A nanobody against a DUF4429 domain from Thermoplasmata

The surface that the binder covers consists of a strand near the target's amino terminus, the loop leading into it, and a helical stretch near the carboxyl terminus. It mixes nonpolar side chains with charged ones. The target is a DUF4429 domain-containing protein from unclassified Thermoplasmata, possibly just one domain of it, and the binder is a nanobody of 113 residues.

Target sequence: MPDIIMEINAKKADIILYDNKIKINRRKRGGILGGIPQERVLMLKDISNVNFTPVLRFRTVYGFIQFVIKGAENRQYSGDPREYREVDSDENVVTFGYKEMPVFEGLRDAV

Starting nanobody: DVQLVESGGGLVQPGGSLRLSCAASESIFRSRSMAWYRQGPGEQRELVAVIVSPDKPYYADSVKGRFTISRDNAKNMVYLLMSNLRPEDTAVYYCNRAGVEPWGQGTQVTVSS

The two are predicted to dock like this:
């Protein structure tokens, strides 16, 4: 069995980081709506890096972590709050709130 | 497998200190991350601190500078050193593999004069 490095029960998703992959289970019902799957598995070998945007307390209402995929077209985000719909609907992105940020900082560093 | 067991809670005065301990089974401890959560009266369980491999800590803003998470892998122990305690820190404290079943019984911390 692969070793579990980190597990996260977050508002938007449950995330399991294994030693070789990351599994994202989104809480969104009807995965066809919005165009992204409820379950996403990314092999760590396919990830080139992670982009991380923190929640800026009293300035923004969300942060996000983006898994940048080798050889694929990856969306570029400036962190502008108006980008929320695009960010939240990207299958390689997980958004999080202020109280969740420490655990997502840990995830960023463990990938 | 052996479950995780929290201990070290109690009644303390505001400004006091307390050290929580968590004994975890070897299978749980093989996860490279361990965390402390707390649940106050009528509240949802919230993250307090997480320690990721090898010993990188992350904290909720509400406890930064007051709490220290650490672990001893040889003893399969995780600790939470709590300093400068306030009444708002009153809660049942749980150690866990970052939100994953199973949960222990927790240990009660009560901060009151």
């Amino acid at each position: 069995m692969p070793d579990i490095i980190m597990e996260i029960n977050a508002k938007k998703a449950d995330i399991i980081l294994y030693d070789n992959k990351i599994k994202i289970n989104r809480r969104k019902r009807g995965g066809i709506l919005g165009g992204i799957p409820q379950e996403r598995v990314l092999m760590l070998k396919d990830i080139s890096n992670v982009n991380f945007t923190p929640v800026l307390r009293f300035r923004t209402v969300y942060g996000f972590i983006q898994f940048v995929i080798k050889g694929a077209e990856n969306r570029q985000y400036s962190g502008d709050p108006r980008e929320y719909r695009e960010v939240d609907s990207d299958e390689n992105v997980v958004t999080f709130g202020y109280k969740e940020m420490p655990v997502f900082e840990g995830l960023r560093d463990a990938v | 497998d052996v479950q995780l067991v929290e201990s070290g809670g109690g009644l303390v005065q505001p400004g006091g200190s307390l050290r929580l301990s968590c004994a975890a089974s070897e299978s749980i401890f093989r996860s490279r991350s361990m965390a402390w959560y707390r649940q106050g009266p009528g509240e949802q369980r919230e993250l307090v601190a997480v320690i990721v491999s090898p010993d990188k800590p992350y904290y909720a803003d509400s406890v930064k500078g007051r709490f220290t998470i650490s672990r001893d892998n040889a003893k399969n122990m995780v600790y939470l050193l709590m300093s400068n305690l306030r009444p708002e820190d009153t809660a049942v404290y749980y150690c866990n593999r970052a939100g994953v079943e199973p949960w222990g019984q927790g240990t009660q911390v009560t901060v009151s004069s």

All structures and outcomes here are computed, not measured, and each effect comes from comparing predicted interfaces. Residues are numbered sequentially along each chain, not by an antibody scheme. Every mutation is made in the nanobody, on the best design so far, and is judged against that design. The starting nanobody has no reliably predicted position on the target.

The first trial makes p.Val52Ser in CDR2, and computed binding goes down. A branched nonpolar side chain gives way to a small hydroxyl-bearing one. Neither version docks convincingly, so no contact can be blamed, and the starting design stays.

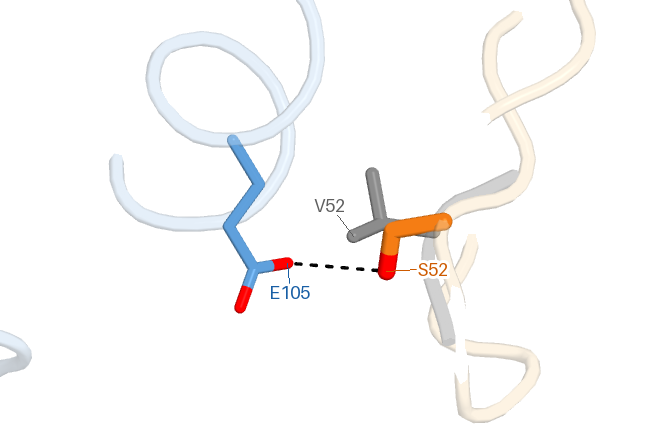
The p.Val52Ser site near target Glu105, with the old binder laid onto the new pose, the old side chain gray, the new one orange and target residues blue. Only one of the repeated predictions is pictured each time, with dashes for its possible hydrogen bonds; the text counts only contacts that most of the models share.

In CDR1, p.Ser33Lys is expected to reduce affinity. Lysine puts a long, positively charged side chain where a small neutral one stood. With the placement uncertain both before and after, the cause is unknown, and serine is kept.

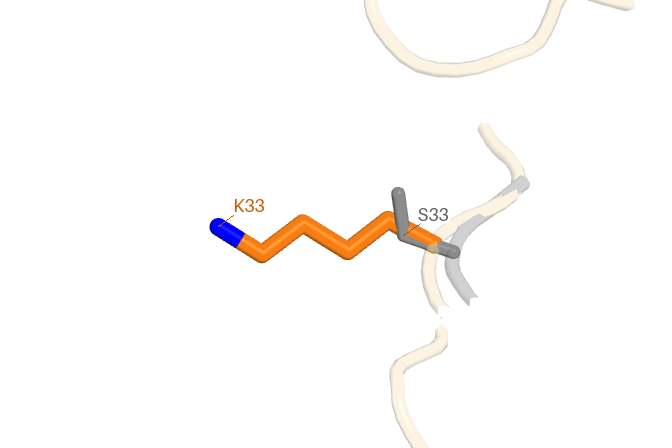
The p.Ser33Lys site, with the old binder laid onto the new pose and no target residue close enough to draw.

The next trial, p.Ser31Glu, also lowers computed binding. It brings a negative charge to the same loop, but again there is no dependable complex from which to read an explanation. The mutation is dropped.

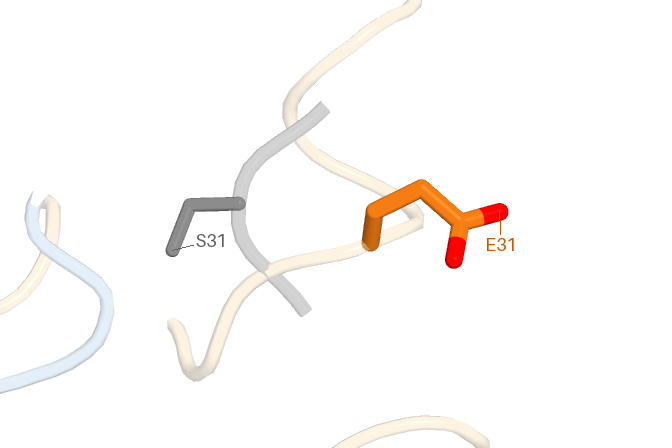
The p.Ser31Glu site, with the old binder laid onto the new pose and no target residue within drawing range.

With p.Gly99Ser in CDR3, computed binding goes up sharply. The nanobody now takes a defined position, in which its Ser99 just grazes target Asn9. So light a contact hardly explains the gain. Serine allows fewer backbone conformations than glycine and may hold the loop in a shape that suits the target's strand. This variant becomes the best design so far.

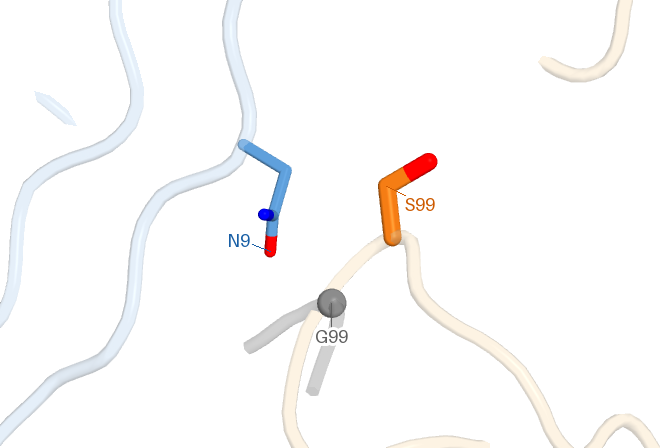
The p.Gly99Ser site beside target Asn9.

Also in CDR3, p.Arg97Gly is expected to reduce affinity greatly. The nanobody's Arg97 forms a salt bridge with Glu7 on the target's strand, and with glycine the complex is no longer predicted with confidence. Loss of the charge pair is a likely cause, though added backbone flexibility may contribute. Arginine stays.

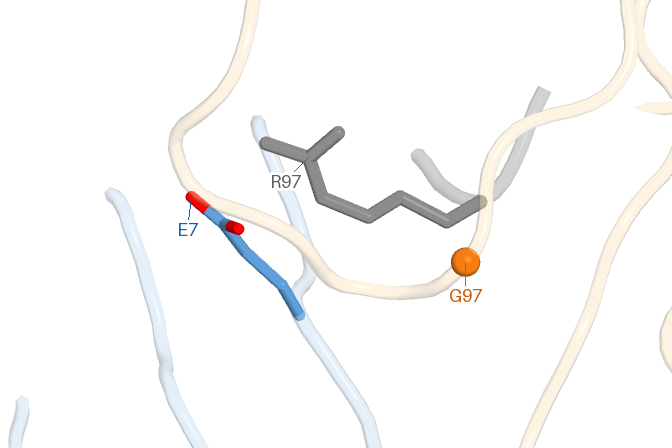
The p.Arg97Gly site with target Glu7.

One position along, p.Ala98Arg brings a large fall in computed binding. The nanobody's Ala98 rests against target Glu7, whereas the arginine variant finds no dependable placement. A positive charge near a glutamate might seem attractive, but a site that fits a methyl group probably lacks room for so long a side chain. Alanine is retained.

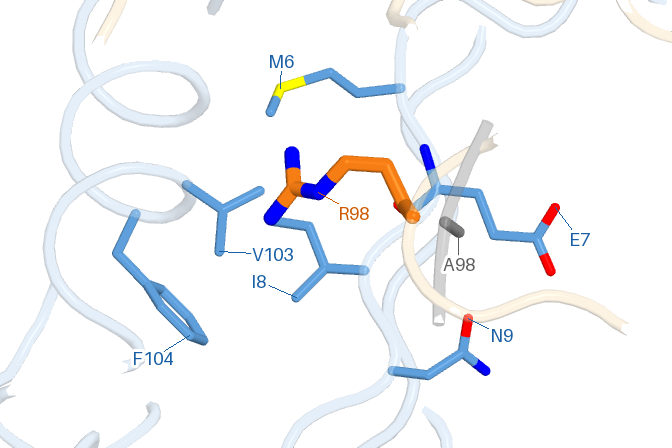
The p.Ala98Arg variant laid onto the earlier pose, near target Met6, Glu7, Ile8, Asn9 and Val103.

Computed binding drops steeply with p.Tyr58Arg in CDR2. The nanobody's Tyr58 lies along the target's helix, against Pro102, Glu105, Gly106 and Asp109, and forms a hydrogen bond to Asp109. With arginine the docking becomes uncertain despite the acidic neighbors. Glycine leaves an opening on a helix surface, and a flat ring may cover it better than a flexible charged chain. The tyrosine remains.

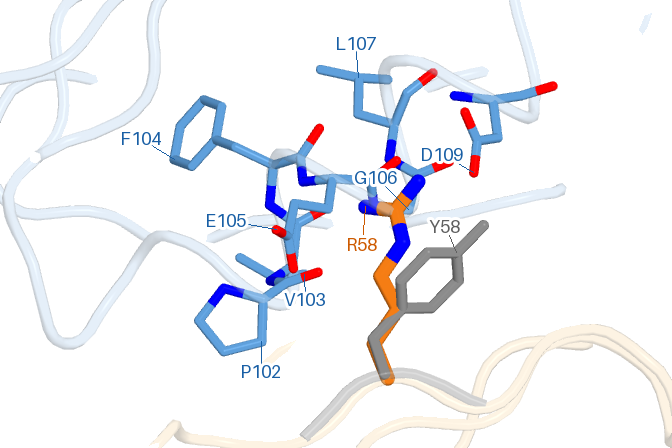
The p.Tyr58Arg variant laid onto the earlier pose, facing target Pro102, Glu105, Gly106 and Asp109.

Back in CDR1, p.Arg32Gly is expected to reduce affinity substantially. The nanobody's Arg32 packs against target Ile5, a reminder that arginine offers a hydrocarbon stem as well as a charge. Glycine removes both and loosens the backbone, any of which could explain why the predicted complex loses definition. The change is discarded.

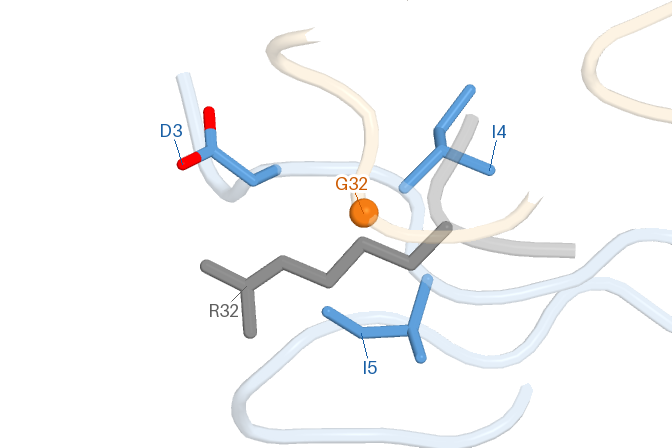
The p.Arg32Gly site with target Asp3, Ile4 and Ile5.

The trial of p.Arg30Phe, in the same loop, sends computed binding far down. The nanobody's Arg30 makes only glancing contact with target Ile4, and the phenylalanine variant cannot be placed reliably. That contact is too slight to account for the loss, which may instead reflect altered loop shape or charge. Arg30 is kept.

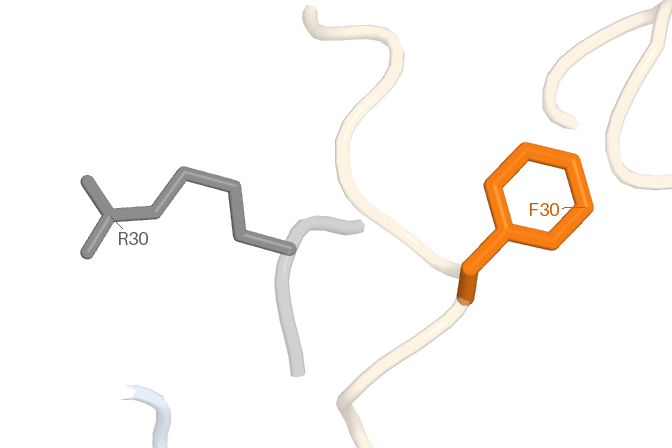
The p.Arg30Phe variant laid onto the earlier pose, with no target residue near enough to show.

A large reduction in affinity is expected from p.Val100Tyr in CDR3. The nanobody's Val100 sits against target Asn9, and tyrosine leaves no trustworthy docking. The longer aromatic side chain may be hard to accommodate where the loop meets the strand. Valine stays in place.

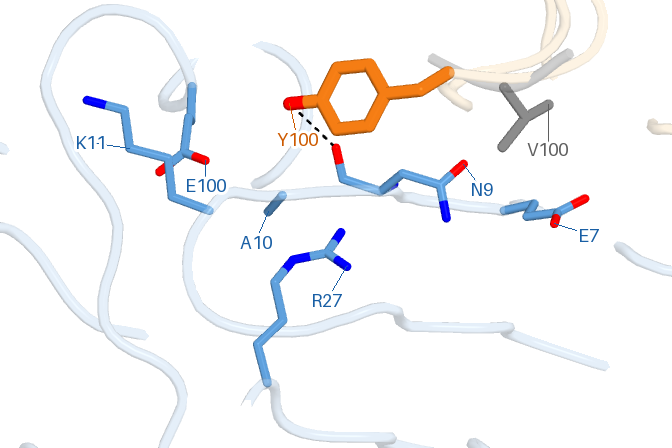
The p.Val100Tyr site near target Glu7, Asn9, Ala10 and Lys11.

The next trial makes p.Val52Ser on the design carrying Ser99, and computed binding goes down heavily. In this background the nanobody's Val52 can be seen to pack against target Met6, while the serine variant has no settled position. Serine is smaller and polar, so it is probably a poor partner for methionine's nonpolar side chain. Valine is again retained.

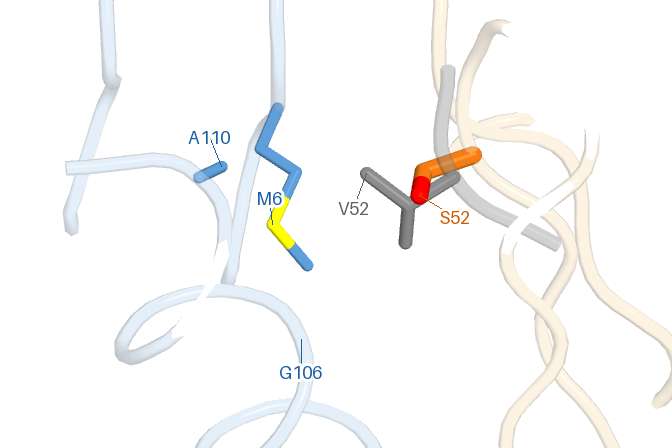
The p.Val52Ser variant laid onto the earlier pose, near target Met6, Gly106 and Ala110.

For p.Arg32Tyr, the expectation is much lower affinity. Arginine's packing against target Ile5 gives way to an uncertain complex. Since tyrosine supplies ample bulk and fares badly, as glycine does, this position seems to need more than filling. The reach or positive charge of arginine may matter with target Asp3 nearby, and arginine is kept.

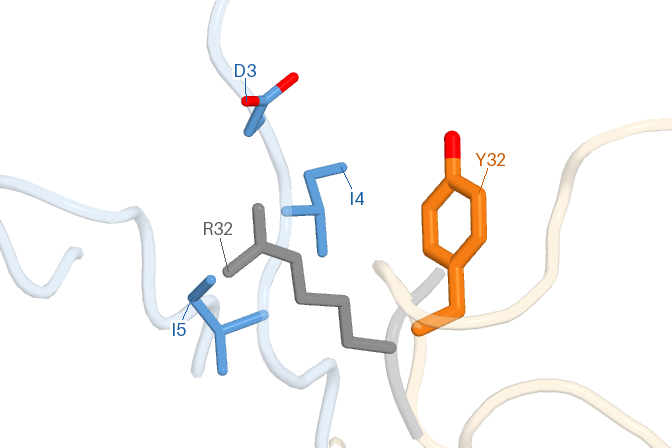
The p.Arg32Tyr variant laid onto the earlier pose, beside target Asp3, Ile4 and Ile5.

With p.Tyr58Ala, computed binding falls a long way. Alanine lacks both the ring that covers the target's helix and the hydroxyl available to bond with target Asp109, and the docking becomes unreliable. This suggests that the tyrosine makes a contribution of its own, beyond sparing the site a charge. The mutation is set aside.

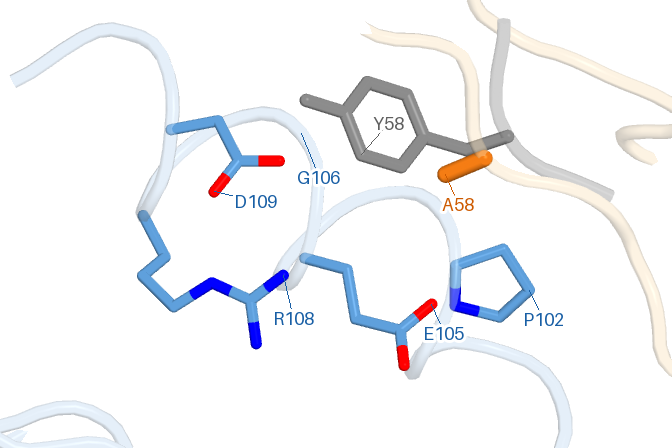
The p.Tyr58Ala site opposite target Pro102, Glu105, Gly106 and Asp109.

At the same position, p.Tyr58Leu is expected to reduce affinity markedly. Leucine offers nonpolar bulk, but it is neither flat nor able to form a side-chain hydrogen bond, and no convincing complex emerges. Hydrophobicity alone seems insufficient on this part of the target's helix, so Tyr58 stays in the nanobody.

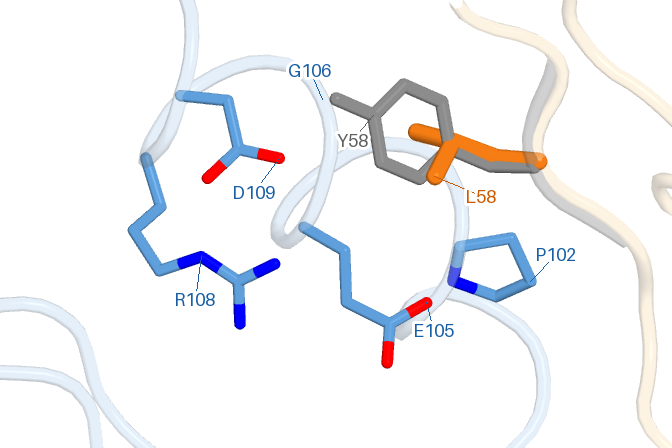
The p.Tyr58Leu variant laid onto the earlier pose, opposite target Pro102, Glu105, Gly106 and Asp109.

In CDR1, p.Ser31Thr is expected to enhance affinity. The nanobody's Ser31 only brushes target Ile4 and Ile5, whereas Thr31 packs against Ile4 and Met6. Threonine keeps the hydroxyl and adds a methyl group, which plausibly fills space between these nonpolar side chains. It adds no charge, unlike the glutamate tried earlier. The design with Thr31 and Ser99 is now the best so far.

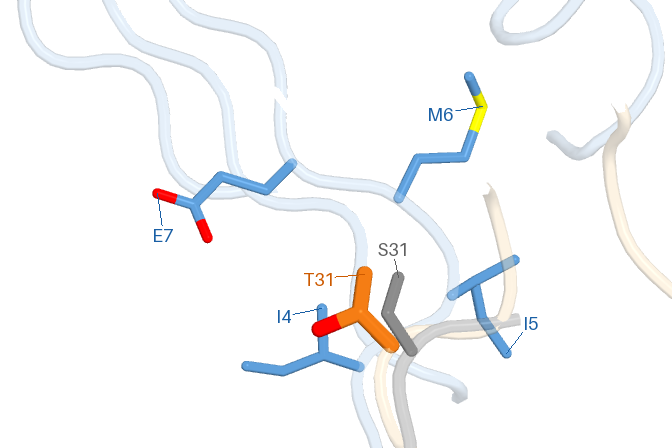
The p.Ser31Thr site with target Ile4, Ile5, Met6 and Glu7.

On this background, p.Arg97Leu drives computed binding down sharply. Leucine cannot reproduce the salt bridge to target Glu7, and the nanobody's placement becomes doubtful. It retains bulk and avoids glycine's flexibility, so the two substitutions together point to the charge pair as the important feature. Arginine is carried forward.

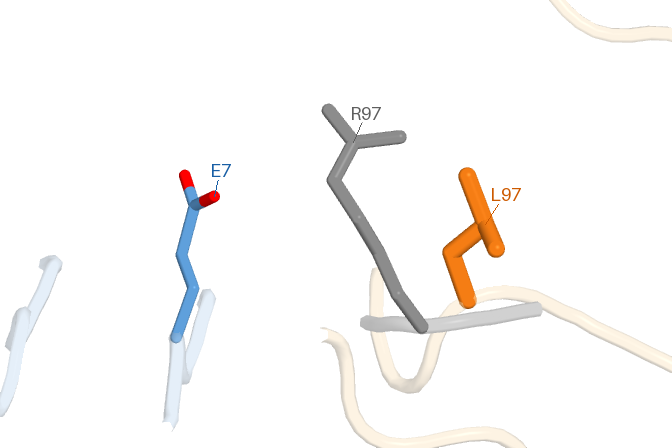
The p.Arg97Leu site with target Glu7.

Computed binding goes down with p.Ala98Val. Where alanine packs against target Glu7, valine packs against target Ile8 and Val103 and makes backbone-to-backbone hydrogen bonds with Glu7 and Asn9. The nanobody's Ser99 gains packing and a backbone hydrogen bond with target Asn9, while its Val100 shifts from Asn9 to Glu7. These richer contacts do not explain the decline, although the larger side chain may push the loop into a less favorable arrangement. Alanine is kept.

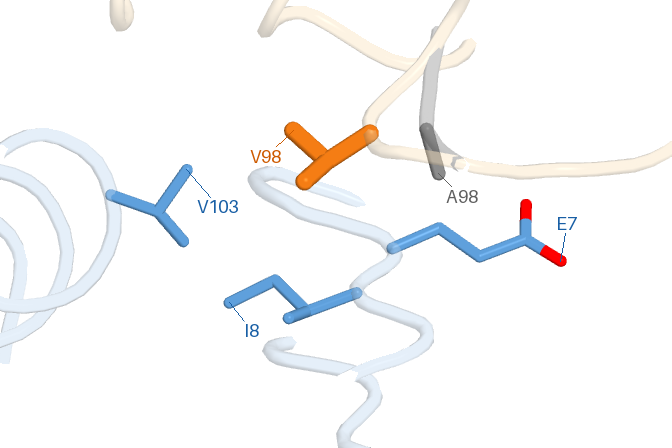
The p.Ala98Val site among target Glu7, Ile8 and Val103.

The trial of p.Ser99Gly restores the original residue and is expected to reduce affinity greatly. Glycine, like serine, only skims target Asn9, but its neighbors rearrange. The nanobody's Ala98 trades packing on target Glu7 for a backbone hydrogen bond with Asn9, and its Val100 moves from Asn9 to Glu7. This supports the inference that serine acts through the conformation of CDR3 more than through direct contact. Ser99 stays.

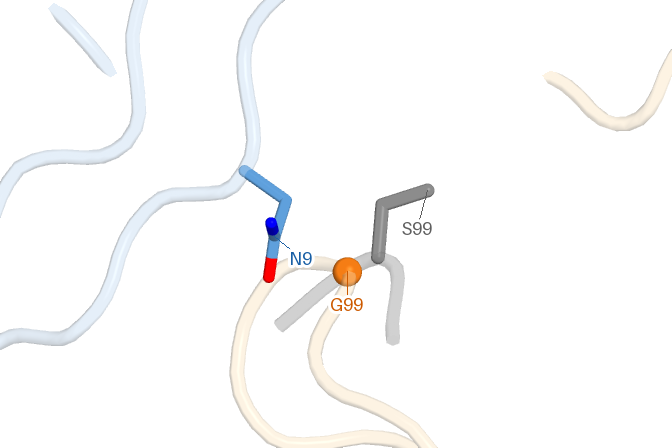
The p.Ser99Gly site beside target Asn9.

With p.Tyr58Lys, computed binding is far lower. The tyrosine's packing on the target's helix and its hydrogen bond to Asp109 give way to an uncertain docking. As with arginine, a positive charge apparently cannot replace the ring and hydroxyl, even beside target Glu105 and Asp109. The mutation is not adopted.

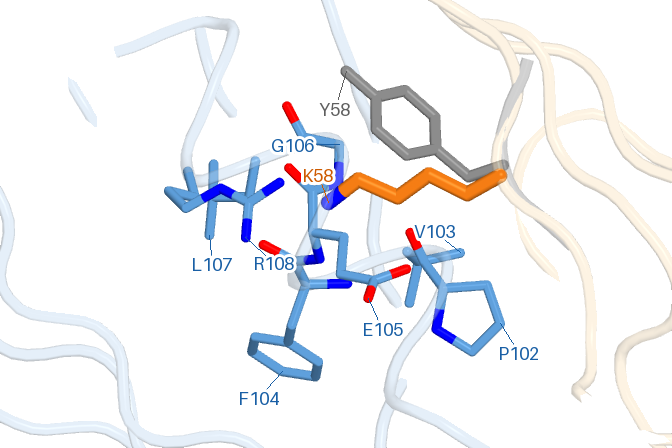
The p.Tyr58Lys variant laid onto the earlier pose, near target Pro102, Glu105, Gly106 and Arg108.

The best design overall carries p.Ser31Thr and p.Gly99Ser. Its computed binding is far above that of the starting nanobody, though its interface is predicted with only moderate confidence.

Final nanobody: DVQLVESGGGLVQPGGSLRLSCAASESIFRTRSMAWYRQGPGEQRELVAVIVSPDKPYYADSVKGRFTISRDNAKNMVYLLMSNLRPEDTAVYYCNRASVEPWGQGTQVTVSS

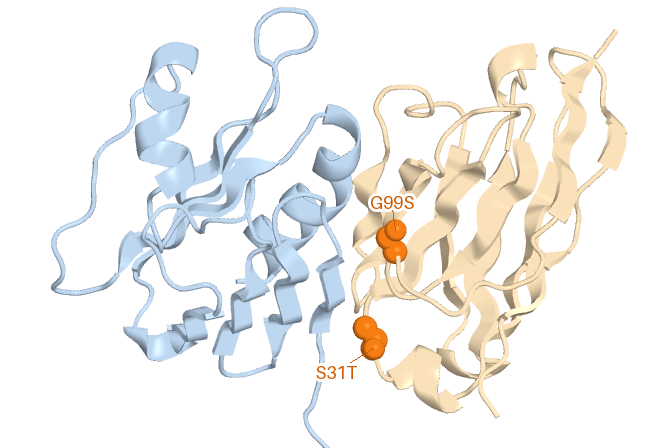
The whole final complex, with the target pale blue, the binder pale orange and the side chains that differ from the start as orange spheres.

Along the target's amino-terminal loop and strand, the predictions favor backbone pairing supported by compact side chains. The nanobody's Arg32 forms backbone hydrogen bonds with target Ile4 and Ile5, and its Ser33 does so with Ile5. Target Met6 is covered by the nanobody's Thr31, Ser33 and Val52, with a small branched residue preferred at 31 and a nonpolar one at 52. Arginine is favored at nanobody positions 97 and 32, which in the final model form salt bridges to target Glu7 and Asp3, respectively. Arg30 is also worth keeping, for reasons the contacts leave unclear. Beside target Glu7 and Asn9, CDR3 does best with alanine at 98, serine at 99 and valine at 100.

On the target's helix, the predictions favor tyrosine at nanobody position 58, lying over Pro102 to Asp109 and hydrogen bonding to the aspartate. The nanobody's Leu47 and Val50 cover target Pro102 and Val103, its Glu46 pairs with target Lys99, and its Asp61 hydrogen bonds to target Tyr98, though no trial tests these contacts. The changes to avoid in the nanobody are neutral residues in place of the arginines tested, added bulk at 98 or 100, glycine at 99, serine at 52, and aliphatic or positively charged substitutes for Tyr58.